Student: What surface does this 88-residue minibinder cover on its target, a bacterial ribosomal protein L11 methyltransferase-like protein?

Target: MAKSIKYNNDNISKYFKENRVRWDQFYKSEKEVIEKAWPQGNPKVLDIGCGCAGLGLALKERFDHNNYIGIEINAQAATIAKEIYPGALIIEEDFLLLNHPSIQENSFDIVFSLSCIDWQLNFEILLQKAWSMVKEDGFFIASFRITNSETVNDIKKSYQYINYEGLSEGEIAPYVILNSKELIHHFEKLGAGDIFAYGYYGAPSKTARAPYDQLCFGVLAVKKPKKEITQFKREFLLPDEIRQAMTSLF

Starting binder: SRFKNDEELFDYLDEALNELGDGNQDEMIAINLAMLEAKNDGERDKVKKRFRALKDGASPEEQAIMKEILEALVDYGADVFEELLAEM

The two are predicted to dock like this:
């Protein structure tokens, strides 16, 4: 590399390596929904499948937030999370099996499952447990791959290769795709209040093998209502066909 | 260079990448990293093929954003990105 650049390529390379640890590195869909749902003060946050806890750092940057608990089953990721966000409580456990004194039902203002719940073949069990952690007036915020076609929750039909190099080989994970009406129905069964959503059409990931060539990548913030509230908002910034399908059940 | 330092460039890149759809944003980041890490012409050719697939699948608006990102990187002195600009 020639000396013609102002700074060497190591800093530029580092920029592209260190992803999702600053607010502006998060998806527009995530940022839009988080800002819509974010309460006054210093909310108690649970981050399910927190990875390296980059979201915790981004929330600290954006909102001066410091009340963050992360759950991560992967030991290497949890170790990194503790290193980069030493002020956070990082719990290296399987959320579904977790019994920890800091993780109590109805105690969190916001529960996150970004790029986590849509990798679980048993989506409903994780959803039920995550919802149980949200207190009244709190939010569950999660990302989904959405279609108006049939739900595909079968690793033989929809999967993604998981590797750093972006190669289409090696270990695979389920690539869960949910029908739009079924997705809303799941939240209705839980007793969901207001729902805010932001999403857009895109193609499946390059390393994914999915039965559809177009998906809606959406983030939903779903409010747990106080028991006396009976009217709820639906604010869907989604592609027209997805929005119409999700709105038609209400 | 239109950028005074790394921080100005990175603030610009954050904003520009965010204007891409999430999948295209992720792929653009991976391609740029792969281009910086490529050690020979064979590896660079693989990255160029990967970039063509991304570009050809993107809207005209996203293609313009990708071009601006690459131009910003070249302007800052990351000359290797001239090879990706040539694919546009």

Tutor: Binder helices 1 and 2 cover a helical patch around the target's I12, Y15 and F16, and reach across to its Y27 and Y200. Every structure and outcome here is computed, not measured.

Student: Does the first step, N32V with Y76L in the binder, reduce binding?

Tutor: Yes, predicted binding falls sharply. N32 in helix 2 rests against the target's F16, while Y76 in helix 4 grazes its I12. The variant has no reliable placement, so neither substitution can be singled out.

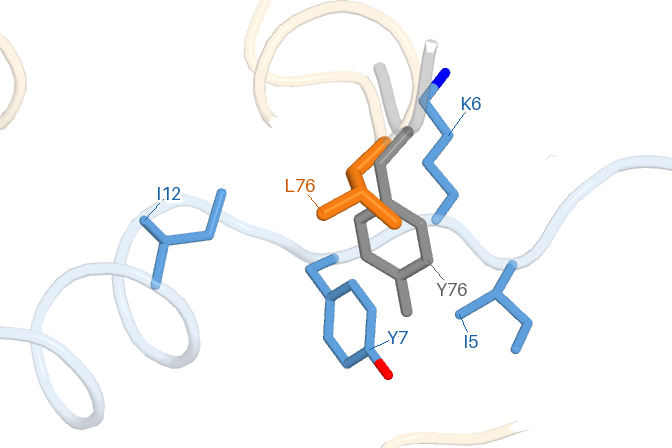
Y76L near the target's Y7 and I12, with the old side chain gray, the new one orange and target residues blue. These views use one predicted model apiece and draw its polar contacts as dashes; the discussion ignores those that don't recur across predictions.

Student: How does E37Y with D79S and V80A compare with the working design?

Tutor: It is predicted to bind far more weakly, with an uncertain pose. Tyrosine cannot keep the salt bridge from E37 in helix 2 to the target's K17. That may matter, though the helix 5 substitutions, away from steady contact, could affect the fold.

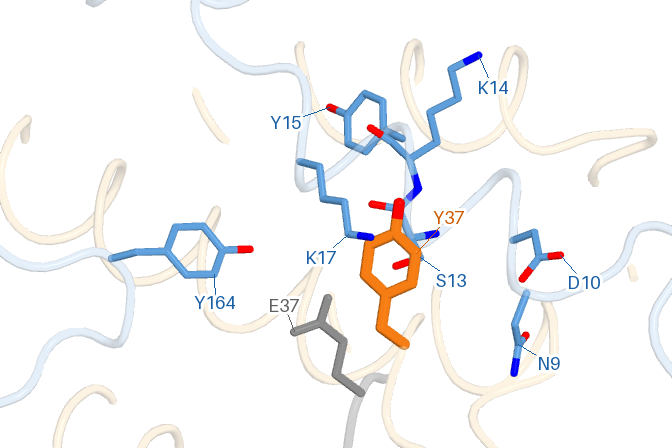
E37Y, laid onto the earlier design's pose, near the target's S13, K17 and Y164.

Student: Does D14N with D22Q weaken or strengthen binding?

Tutor: The prediction is weaker, with no dependable pose. D14 in helix 1 hydrogen-bonds to the target's Y15 and forms a salt bridge with its R22. D22 in helix 2 hydrogen-bonds to the target's S29 and Y200. Both lose their charge, and either could be responsible.

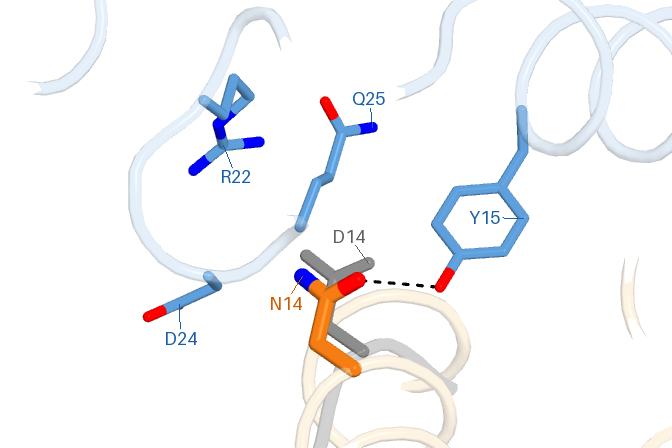
D14N beside the target's Y15, R22 and D24.

Student: Is binding preserved with N18Y?

Tutor: No, it is predicted to drop. N18 in helix 1 hydrogen-bonds to the target's K31 and the backbone of its D24, F26 and K28. The variant's pose is unresolved, but a bulky ring probably cannot replace an amide here.

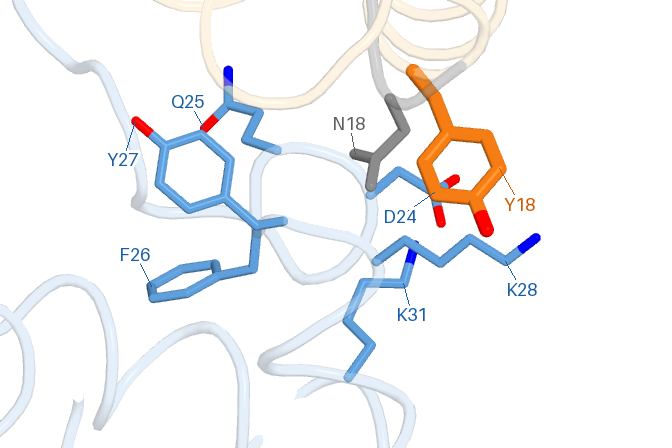
N18Y near the target's D24, F26, K28 and K31.

Student: Does N18Q with G21S reduce binding?

Tutor: No, predicted binding increases, and this becomes the working design. Q18 retains an amide and the bonds to the target's D24 and F26 backbone, though not those to K28 and K31. Loop residue G21 brushes the target's Y200, while S21 makes no steady contact. The binder's I29 gains the target's N19, and its L17 loses Y15. These trades don't clearly explain the gain.

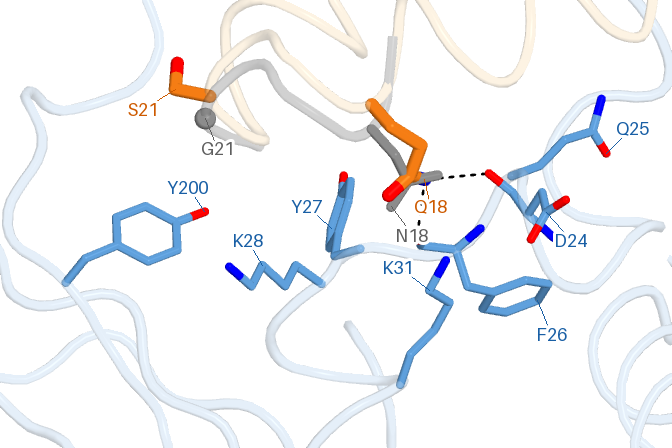
N18Q and G21S with the target's D24, F26, K31 and Y200.

Student: Describe the binding with G23E, Q25H and L36A.

Tutor: It is modelled as tighter, and all three carry forward. In helix 2, G23 has no steady contact, whereas E23 hydrogen-bonds to the target's Y175 and lies against its S205 and F217. H25 settles against the target's Y27, which the glutamine only skims. A36 keeps the target's S13 but gives up the leucine's contacts with I12 and F16. The added reach of E23 plausibly helps, but no variant isolates it.

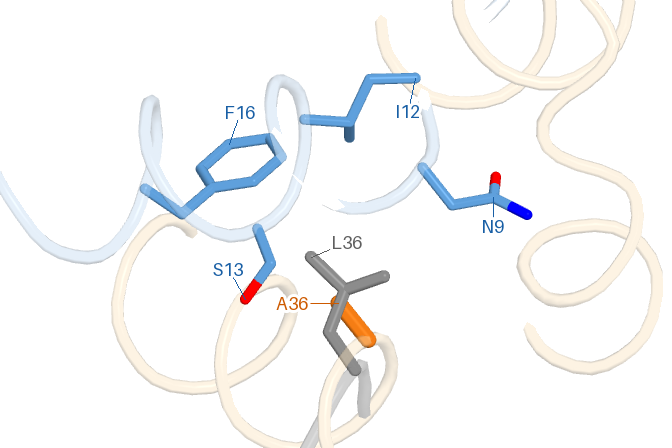
L36A facing the target's I12, S13 and F16.

Student: Do D6N, L13F and D14K together weaken or strengthen binding?

Tutor: They weaken it greatly in the prediction, leaving no trustworthy pose. In helix 1, D6 hydrogen-bonds to the target's N11 and L13 leans on its Y15. Lysine at 14 would put a positive charge beside the target's R22, a possible cause, though the larger F13 might also crowd Y15.

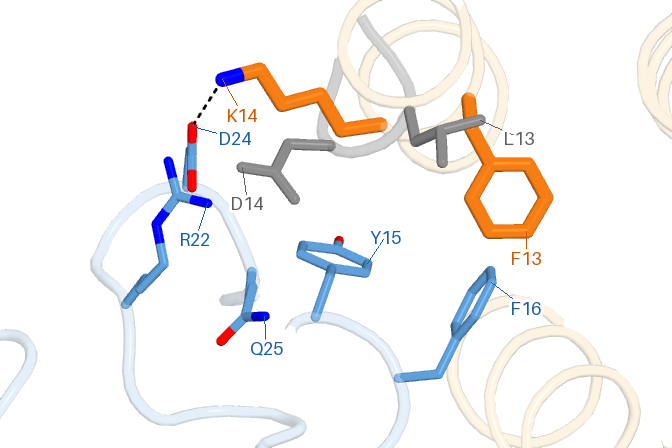
D14K and L13F near the target's Y15, R22 and D24.

Student: Is binding preserved with S1E, F10A and L33G?

Tutor: No, the expected loss is large. F10 in helix 1 covers the target's N11, I12 and Y15, while alanine reaches only Y15. L33 in helix 2 meets the target's F16 and K17, while glycine scarcely reaches F16. Position 1 makes no steady contact either way. Lost hydrophobic burial is a likely cause, and glycine may also loosen the helix.

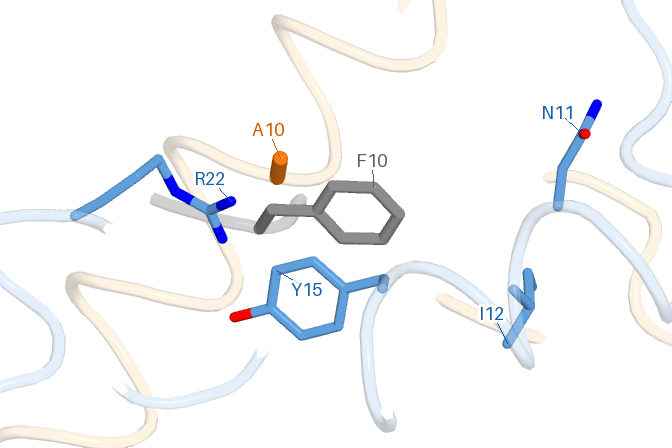
F10A facing the target's N11, I12 and Y15.

Student: Does E19F with Y76W reduce binding?

Tutor: Yes, the model has it weaker. E19 in helix 1 grazes the target's K28, and phenylalanine finds no steady partner. Y76 now lies against the target's I5, Y7 and I12, but tryptophan trades these for N8. The binder's H25 also loses the target's Y27. The larger rings seem to add little useful burial.

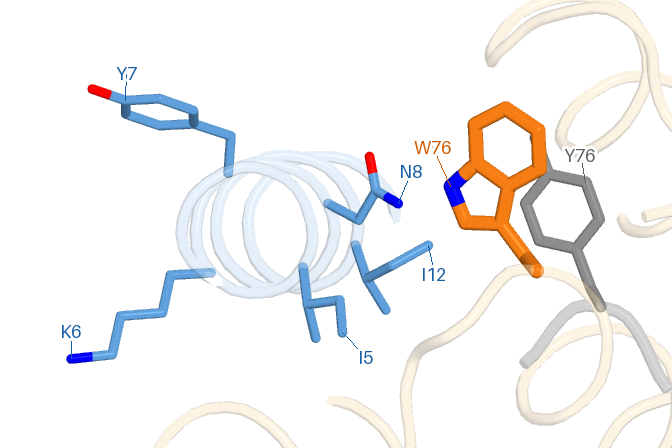
Y76W among the target's I5, Y7, N8 and I12.

Student: How does D22E compare with the working design?

Tutor: Its predicted binding is much weaker. D22 touches the target's Y27 and Y200 and hydrogen-bonds to the latter. Glutamate keeps only Y27, and a new salt bridge from the binder's D11 to the target's R22 doesn't compensate. The charge is unchanged, so the extra length probably fits poorly.

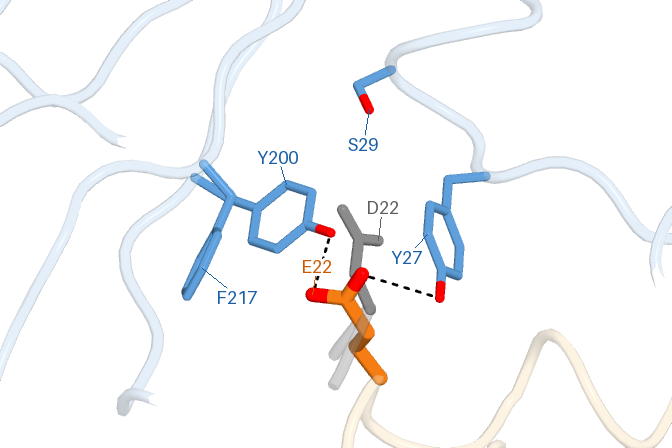
D22E near the target's Y27, Y200 and F217.

Student: Does H25Y weaken or strengthen binding?

Tutor: It weakens predicted binding considerably. Tyrosine keeps the histidine's contact with the target's Y27 and adds hydrogen bonds to the target's N19 and Q25 backbone. The contacts don't explain this loss: more hydrogen bonds need not mean a better design.

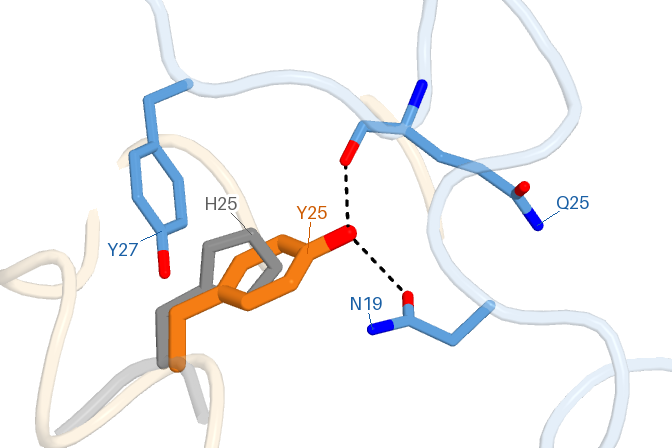
H25Y with the target's N19, Q25 and Y27.

Student: Is binding preserved with L9K?

Tutor: No, it is computed to fall steeply. L9 in helix 1 only brushes the target's I12, and lysine makes no steady contact. The binder's neighbouring F10 also loses I12, so the leucine may support this hydrophobic cluster in a way a charged side chain cannot.

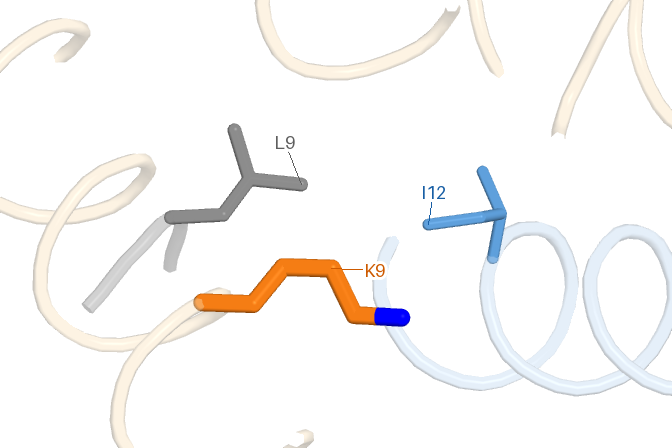
L9K near the target's I12.

Student: Do D6N, D14P and E23R reduce binding?

Tutor: Yes, severely in the prediction, and no pose is convincing. D6N alters the partner of the target's N11. Proline at 14 removes the salt bridge to the target's R22 and may distort helix 1. Arginine at 23 reverses the charge near the target's Y175 and R145. Any of these could contribute.

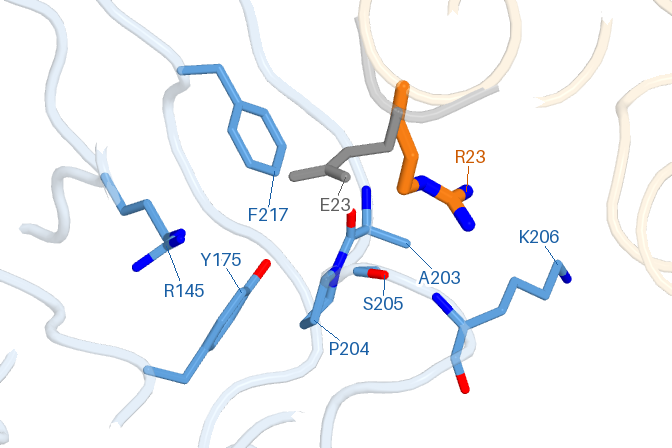
E23R near the target's R145, Y175, S205 and F217.

Student: Describe the binding with L13E, E37Q and A78V.

Tutor: It is expected to be far weaker, and the pose shifts. E13 still meets the target's Y15, but puts a charge where leucine is nonpolar. Q37 loses the salt bridge to the target's K17 and only skims its S13 and Y164. In a loop, V78 gains the target's I12, where alanine just grazes Y7 and N9. The charge changes may outweigh that gain.

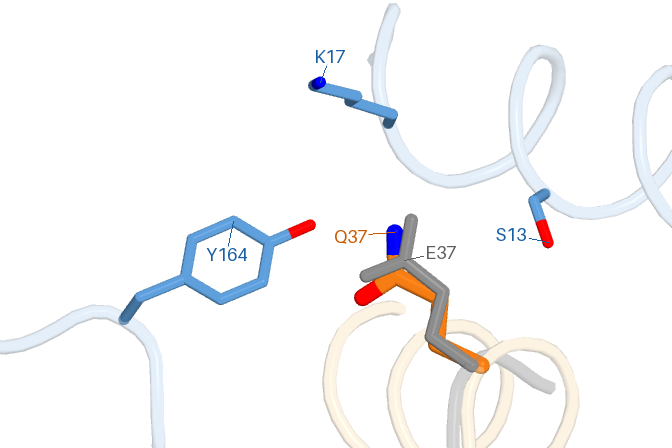
E37Q with the target's S13, K17 and Y164.

Student: Does D22P weaken or strengthen binding?

Tutor: It strengthens predicted binding and is kept. Proline gives up the hydrogen bond to the target's Y200 but nestles against its Y27, Y200 and F217. A compact, nonpolar ring plausibly suits these aromatics better than the longer glutamate, and proline is well tolerated at the start of a helix. The binder's E23 also gains a salt bridge to the target's R145, and its S21 reaches Y200. Its Q18 swaps the target's F26 backbone for K31.

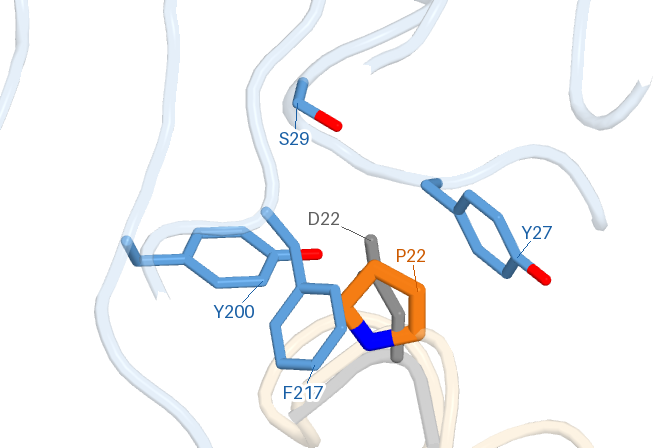
D22P among the target's Y27, Y200 and F217.

Student: Which design is best overall?

Tutor: This one, carrying N18Q, G21S, D22P, G23E, Q25H and L36A. It has a confidently modelled interface and is predicted to bind far better than the start.

Final binder: SRFKNDEELFDYLDEALQELSPENHDEMIAINLAMAEAKNDGERDKVKKRFRALKDGASPEEQAIMKEILEALVDYGADVFEELLAEM

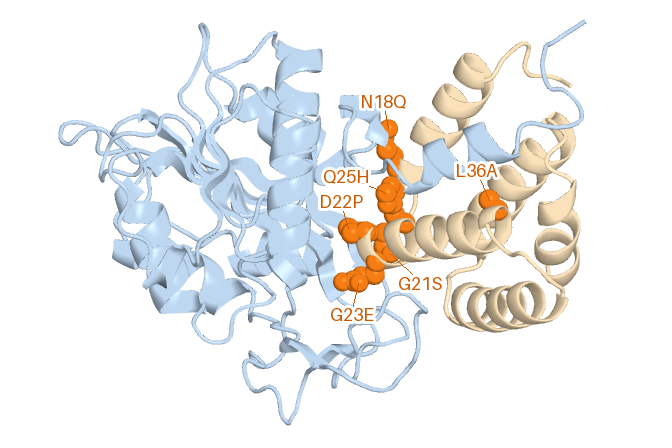
The whole final complex, with the target pale blue, the binder pale orange and side chains that differ from the start as orange spheres.

Student: What does this target want from a binder?

Tutor: The predictions favor hydrophobic cover for the target's I12, Y15 and F16, supplied by the binder's F10, L13, I29, L33 and L73, with L9 in support. They favor a compact residue at 22, best as proline, against the target's Y27, Y200 and F217, and histidine over tyrosine at 25. Position 18 suits an amide that can bond to the target's backbone. The binder's acidic D14, E23 and E37 pair with the target's R22, R145 and K17, although none of those positions is tested alone.

The predictions argue against tyrosine at 18, glutamate at 22 and lysine at 9. Less certainly, since these substitutions come in groups, they discourage shrinking F10 and L33, replacing Y76, and neutralizing or reversing the acids that form salt bridges.